How can a small protein cover exposed hydrophobic side chains while also satisfying the arginines and open backbone edge around them? That is the problem posed by this site on a KOW domain-containing protein from an unclassified Jujuvirus.

Target sequence, possibly one domain of the protein: MTTRVVAVDGFRIGDRVVVVDSMGPAGKHLVGDYGKVCRLFGGRMSFIQVDLTKSATTRTFQPHCLEHVD

Starting binder, a 77-residue minibinder: MSPKEDEELERALNKFFERLKKAKSEEEKRKAIEEFIAYLKRKLKKANNPFIAWMIRQLSMMLEQGEVEDLFIEELQ

Here is the predicted structure of the unmutated complex.
Amino acid sequence: MTTRVVAVDGFRIGDRVVVVDSMGPAGKHLVGDYGKVCRLFGGRMSFIQVDLTKSATTRTFQPHCLEHVD
Amino acid sequence: MSPKEDEELERALNKFFERLKKAKSEEEKRKAIEEFIAYLKRKLKKANNPFIAWMIRQLSMMLEQGEVEDLFIEELQ
């Protein structure tokens, strides 16, 4: 056992992602922003933190708000 | 939610996560969760936010079911 990759709902540290939804009207200004996954929180709750490029900030999302960028 | 309120929530989330990382016992983790729930309930009264409501439900279930040890954090080193 030489490598272990941790994923939360299919997202891993370093994944490139785009924001596709908000958790209500308050967050819709982030839709379309993109960045790299920098922190994962797992267990009963799943959160993905992303270093967003356009807003130049780190923000927390539920997994359904993100999609991978290819 | 206004940009100011959104920023306040993100700061509170990060403080909660750091408190969980530093907790040395189940008791400290439970206290961190309880206090975060209290904060979220105050915010929910002021604004209808489904994400806040969802968090309150999940955190409450964690306390009820003793699942505080199941949380994990993975980050860049």

The binder's first and third helices lie against target Phe41, Met45 and Phe47, and its short strand pairs with the target backbone at Leu40 and Gly42. Its acidic side chains meet target Arg39, Arg44 and Arg59. All structures and binding effects described here are computed predictions, not measurements. Each design adds mutations to the current lead, which at first is the starting binder.

## Design 1

How does the binder fare with W54N and L59V, both in its third helix?

Result: Computed binding goes down sharply, and the current lead stays. Binder Trp54 lies against target Met45, Phe47 and Gln62, while binder Leu59 also touches Met45. Both replacements are smaller, so they probably leave this patch poorly covered, although the variant cannot be placed reliably on the target.

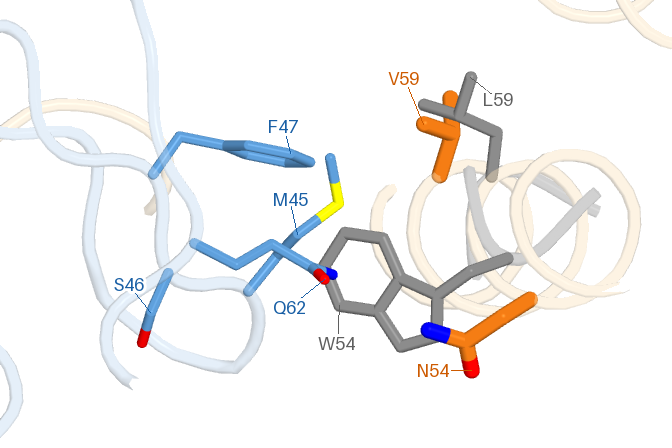
W54N and L59V near target Met45, Phe47 and Gln62, with old side chains in gray, new ones in orange and target residues in blue. Here and below, any dashes link polar atoms that lie close in one sampled model; some don't hold up in repeat predictions, and the text doesn't count them.

## Design 2

What happens with E10L in the first helix and F51K in the third?

Result: This design is expected to be a much weaker binder and is dropped. Binder Glu10 forms a salt bridge with target Arg59 and hydrogen bonds with target Thr60, which a leucine side chain cannot do. F51K puts a charge where a ring meets target Met23, Phe47 and Gln62. Either could be costly, but no dependable model of the complex emerges.

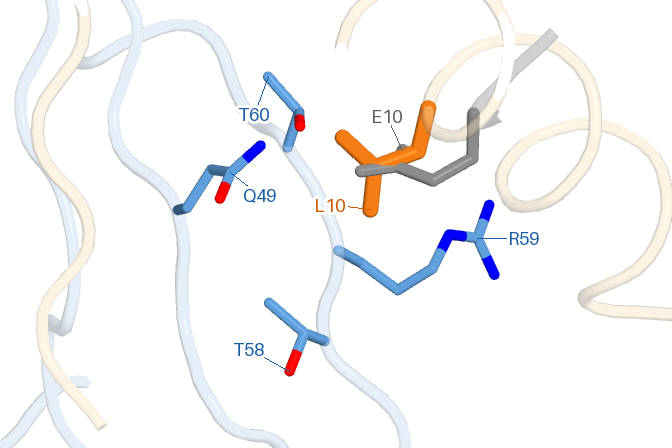
E10L near target Arg59 and Thr60, with the variant laid onto the earlier design's pose.

## Design 3

D6E lengthens one acid in the first helix, and E10D shortens another. What follows?

Result: The design comes out ahead in the prediction and becomes the current lead. Binder Glu6 trades a salt bridge with target Arg59 for a hydrogen bond to the backbone of target Gly27. Binder Asp10 keeps the bridge to Arg59 and the hydrogen bonds to target Thr60's backbone and side chain. Binder Leu13 and Leu76 gain packing against target Phe47 and Cys38, respectively. The helix may sit more snugly, though neither mutation can be credited alone.

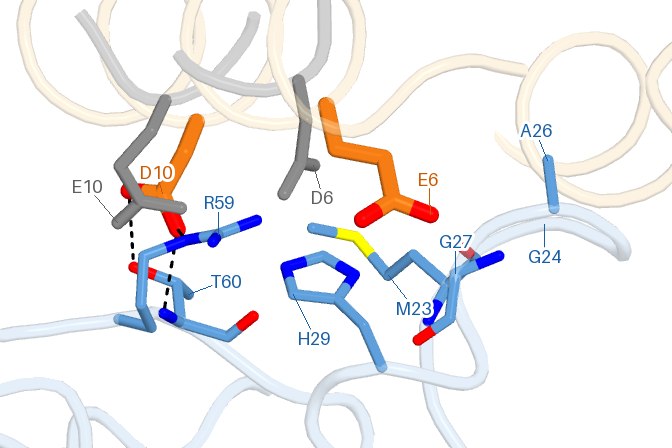
D6E and E10D with target Gly27, Arg59 and Thr60.

## Design 4

What is the effect of P3L, early in the first helix, with M55I in the third?

Result: The pair is predicted to bind far more weakly and is not kept. Binder Leu3 touches target His29, as proline does. Binder Ile55 keeps target Phe47 but loses Met45, and several other contacts lapse, including binder Leu13 with Phe47. Branched isoleucine may fit less well than flexible methionine, but its effect is not isolated.

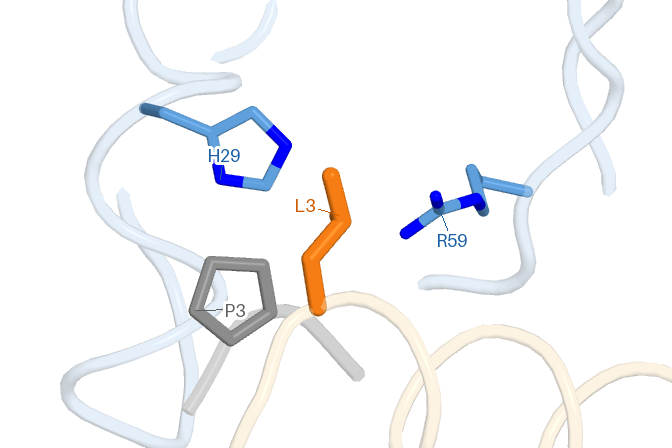
P3L with target His29 and Arg59.

## Design 5

What if two acids turn hydrophobic, through D10F in the first helix and E74L in the strand?

Result: Computed binding falls steeply, leaving the current lead in place. Binder Phe10 rests against target Phe47 and Thr60 but gives up the Arg59 salt bridge and both Thr60 hydrogen bonds. Binder Leu74 keeps its backbone bond to target Leu40 while losing target Ile13. The new aromatic contact apparently cannot repay these losses.

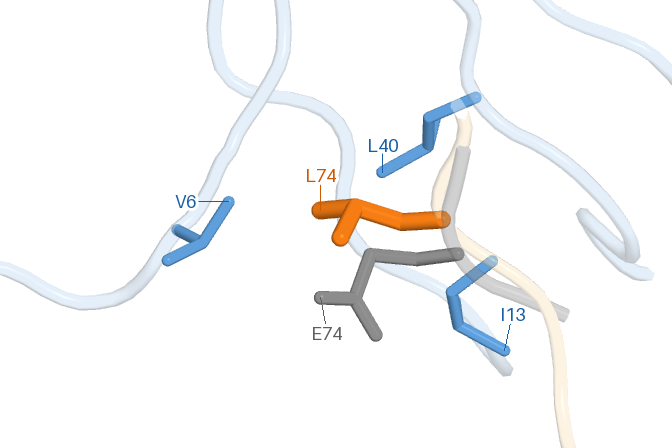
E74L with target Val6, Ile13 and Leu40.

## Design 6

How do E18Q in the first helix and W54T in the third affect the binder?

Result: They put it far behind in the prediction and are discarded. The variant's placement is uncertain, so only the old contacts offer clues. Neutral glutamine cannot reproduce binder Glu18's salt bridge with target Arg39, and threonine probably covers target Met45 less well than tryptophan.

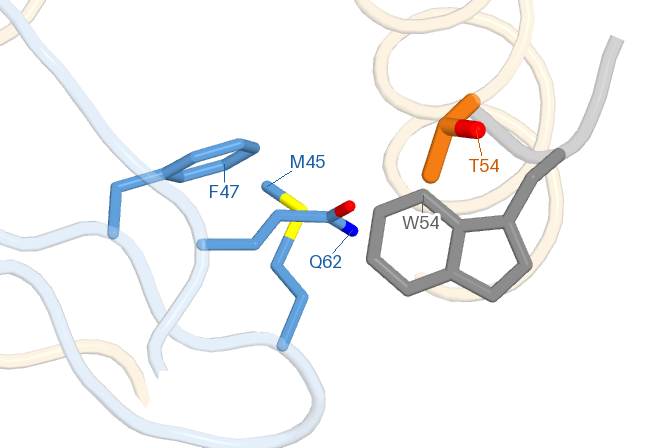
W54T with target Met45, Phe47 and Gln62.

## Design 7

What comes of E74V in the strand and L76P in the loop after it?

Result: The design is predicted to bind more tightly, and both mutations carry forward. Binder Val74 retains contacts with target Val6, Ile13 and Leu40, including the backbone bond. Binder Pro76 still touches Ile13 but loses its packing and backbone bond with target Cys38, while binder Asp70 gains both with target Arg44. Valine favors strands and suits these nonpolar neighbors, and proline may steady the tail. Either could contribute.

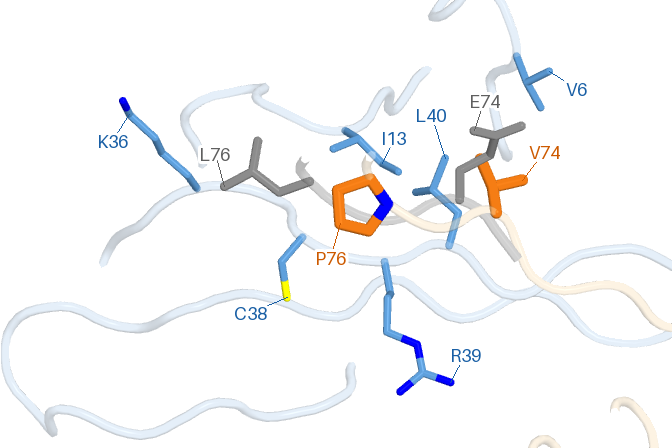
E74V and L76P with target Val6, Ile13, Cys38 and Leu40.

## Design 8

Where does the prediction go with N14T in the first helix and F72Y in the strand?

Result: Computed binding goes up, making this the current lead. Binder Thr14 keeps contact with target Phe41 and a hydrogen bond to Gln49, but loses one to Thr60. Binder Tyr72 keeps its backbone bond to target Gly42 and no longer touches Val8. With nothing visibly gained, the contacts do not explain the improvement.

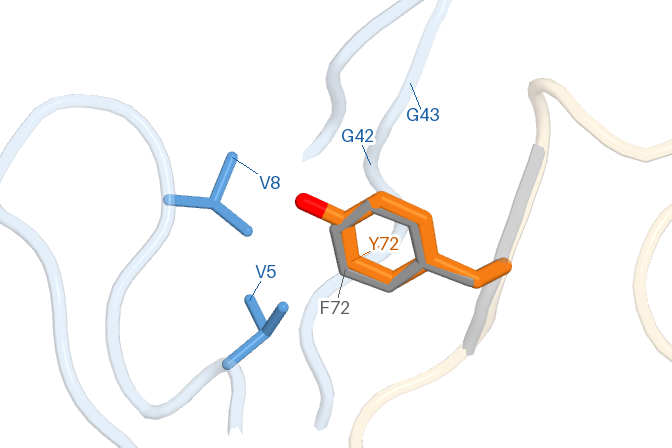
F72Y with target Val8, Gly42 and Gly43.

## Design 9

What do two smaller side chains do, F17I in the first helix and I73V in the strand?

Result: A much weaker binder is expected, so neither is kept. Binder Phe17 spans target Phe41 and Phe47, whereas Ile17 reaches only Phe41. Binder Val73 keeps Phe41 and adds target Arg39. Losing the ring that links two target aromatics is a plausible cost, despite new packing elsewhere.

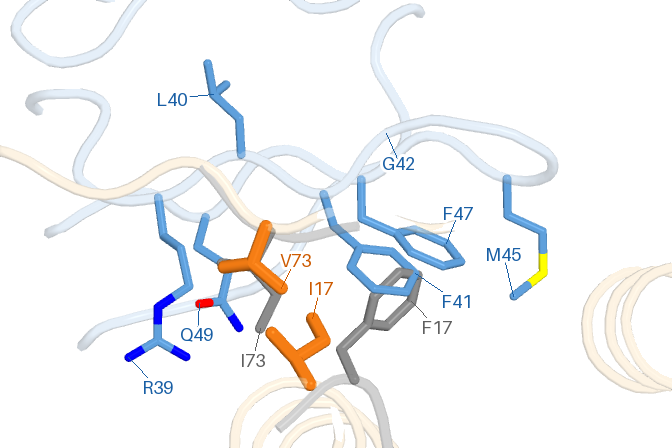
F17I and I73V with target Arg39, Phe41 and Phe47.

## Design 10

How does F17I fare alongside D10E, both in the first helix?

Result: This pairing comes out far behind in the prediction and is set aside. Binder Ile17 again misses target Phe47. Binder Glu10 touches target Arg59 and Thr60 without the salt bridge or hydrogen bonds, and binder Glu6 loses its bond to target Gly27. Both the polar and the aromatic anchoring seem to suffer.

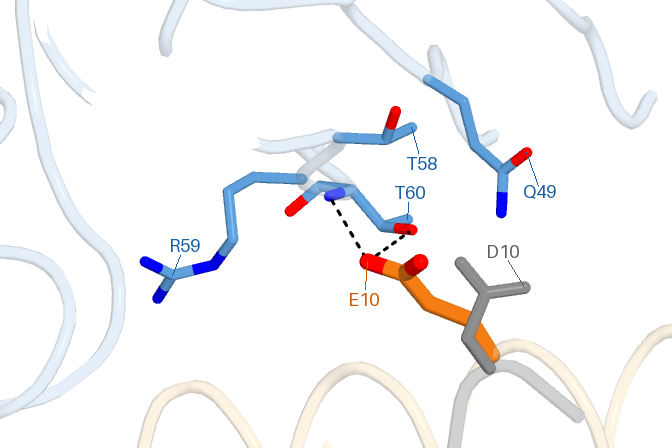
D10E near target Arg59 and Thr60, with the old binder laid onto the new pose.

## Design 11

What happens when two aspartates lengthen, with D10E in the first helix and D70E in the loop before the strand?

Result: Predicted binding is far weaker, and the current lead stands. Binder Glu70 preserves the interactions with target Arg44. Binder Glu10 keeps its bridge to target Arg59 but loses the hydrogen bond to Thr60's side chain, and binder Thr14 loses its bond to target Gln49. The extra length may disturb this network even though charge is unchanged.

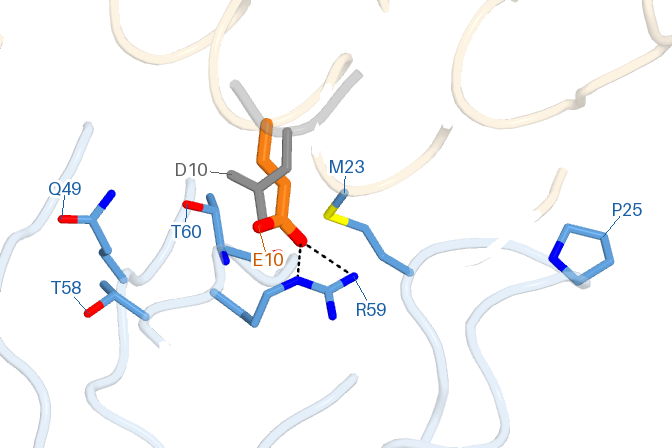
D10E with target Gln49, Arg59 and Thr60.

## Design 12

L13I and F17M keep the first helix's face hydrophobic. How does the design compare?

Result: It is predicted to bind much more weakly and is dropped. Binder Ile13 still meets target Phe47, but binder Met17 touches only target Phe41. Binder Glu75 also loses its salt bridge with target Arg39. As with isoleucine, hydrophobicity alone at binder position 17 appears insufficient.

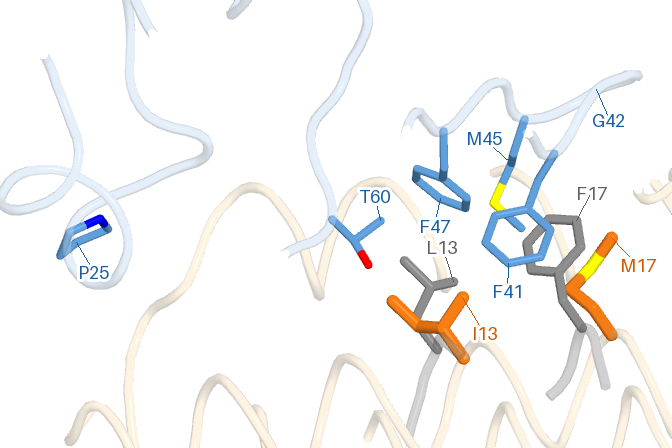
L13I and F17M with target Phe41 and Phe47.

## Design 13

What if Y72L and I73Y shift the strand's aromatic ring along by one position?

Result: Computed binding drops a long way, and the current lead remains. Binder Leu72 keeps the backbone bond to target Gly42 and exchanges Gly43 for Val5. Binder Tyr73 touches target Arg39 as well as Phe41, while binder Leu71 loses target Arg44. These modest shifts do not clearly explain so large a drop.

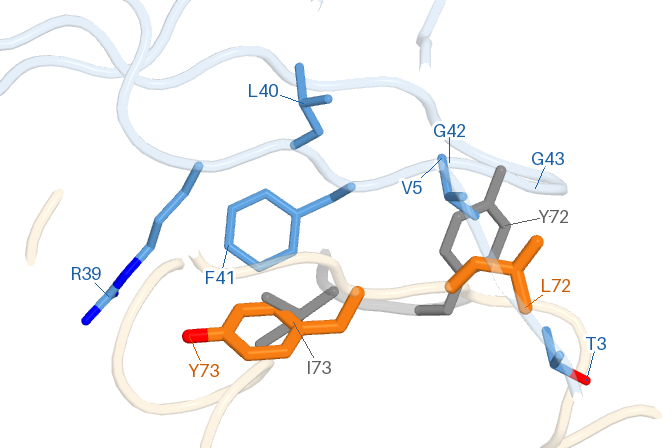
Y72L and I73Y with target Val5, Arg39, Phe41 and Gly42.

## Design 14

What follows from M55A in the third helix and E75D just beyond the strand?

Result: The design is expected to be a far weaker binder and is not kept. Binder Ala55 only grazes target Met45. Binder Asp75 holds the salt bridge with target Arg39 but no longer lies against it. Both shorter side chains probably sacrifice useful packing.

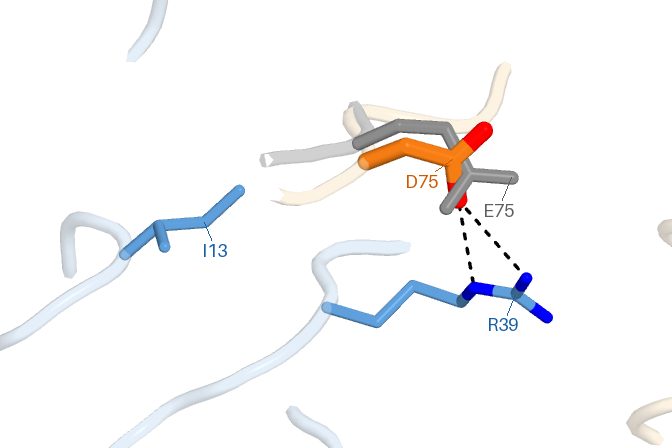
E75D with target Ile13 and Arg39.

## Design 15

How does the binder respond to L20I in the first helix with I73V in the strand?

Result: Computed binding is about level, so the current lead is retained. Neither side chain at binder position 20 contacts the target consistently, and binder Val73 keeps target Phe41 while adding Arg39. Valine seems tolerated here, which suggests that F17I is the costlier mutation in Design 9.

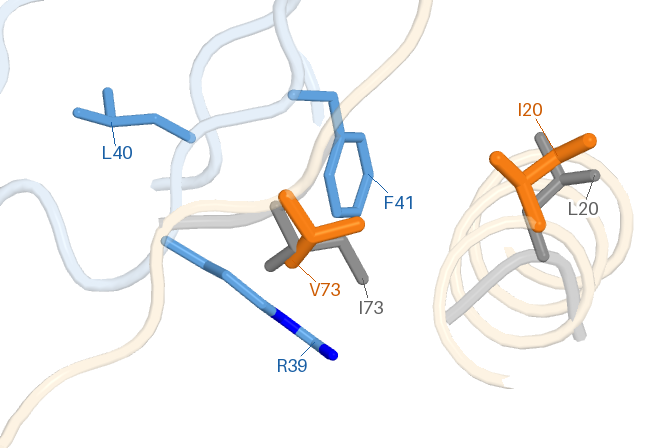
L20I and I73V with target Arg39, Leu40 and Phe41.

## Design 16

What is the effect of D10E in the first helix with the charge reversal E75K near the binder's end?

Result: The prediction places this design far behind, and it is discarded. Binder Lys75 replaces a salt bridge with a positive charge beside target Arg39, which likely repels it. Binder Glu10 keeps its bridge to target Arg59 but loses both hydrogen bonds to Thr60, so each mutation may contribute.

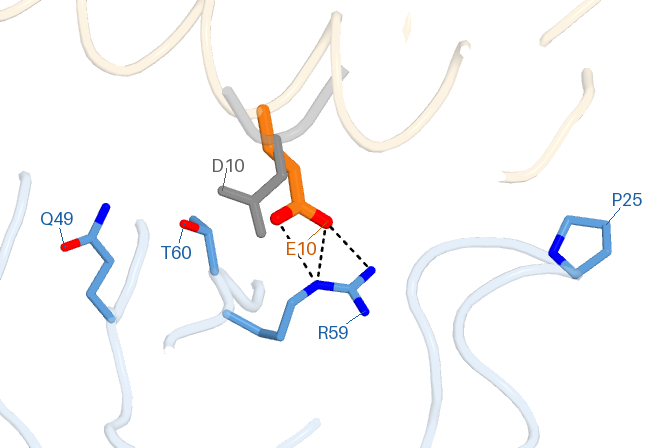
D10E with target Pro25, Gln49, Arg59 and Thr60.

## Design 17

What comes of E7D in the first helix and L71R in the strand?

Result: Much weaker binding is predicted, and neither mutation carries forward. Binder Glu7 only brushes target Arg59, whereas binder Leu71 nestles against target Gly43, Arg44 and Met45. Arginine there could spoil the packing and repel Arg44, but the modelled complex is too uncertain to confirm this.

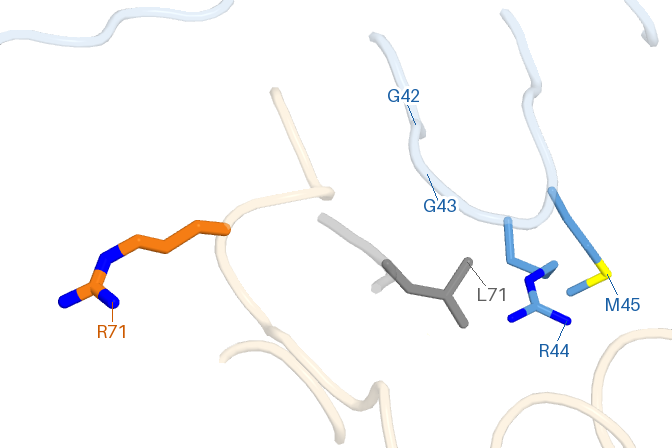
L71R near target Gly43, Arg44 and Met45, with the variant laid onto the earlier design's pose.

## What this target wants

The best overall is Design 8, which carries D6E, E10D, N14T, F72Y, E74V and L76P and is predicted to bind far more tightly than the starting binder, with a confidently modelled interface.

Final sequence: MSPKEEEELDRALTKFFERLKKAKSEEEKRKAIEEFIAYLKRKLKKANNPFIAWMIRQLSMMLEQGEVEDLYIVEPQ

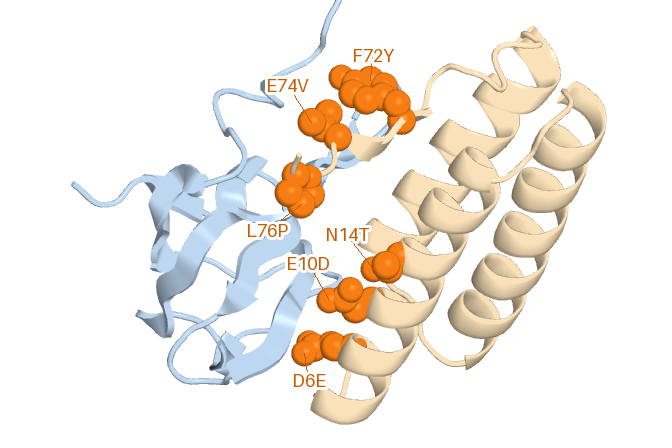
The final complex, with the target in pale blue, the binder in pale orange and side chains that differ from the start as orange spheres.

Because the mutations come in pairs, preferences at single positions are inferences. The predictions favor large hydrophobic side chains over the target's Phe41, Met45 and Phe47: binder Phe17 spanning both rings, supported by Leu13, Phe51, Trp54, Met55 and Leu59. Beside this patch they favor binder Asp10, introduced with Glu6, as a short acid that bonds to both target Arg59 and Thr60.

Along the target's backbone edge, they favor a paired binder strand with Leu71, Tyr72, isoleucine or valine at 73, and Val74. Binder acids complete the rim, with Glu18 and Glu75 facing target Arg39, and Glu67 and Asp70 facing target Arg44. The predictions argue against shrinking the central hydrophobic side chains, lengthening or removing the acid at binder position 10, and placing positive charges beside the target's arginines.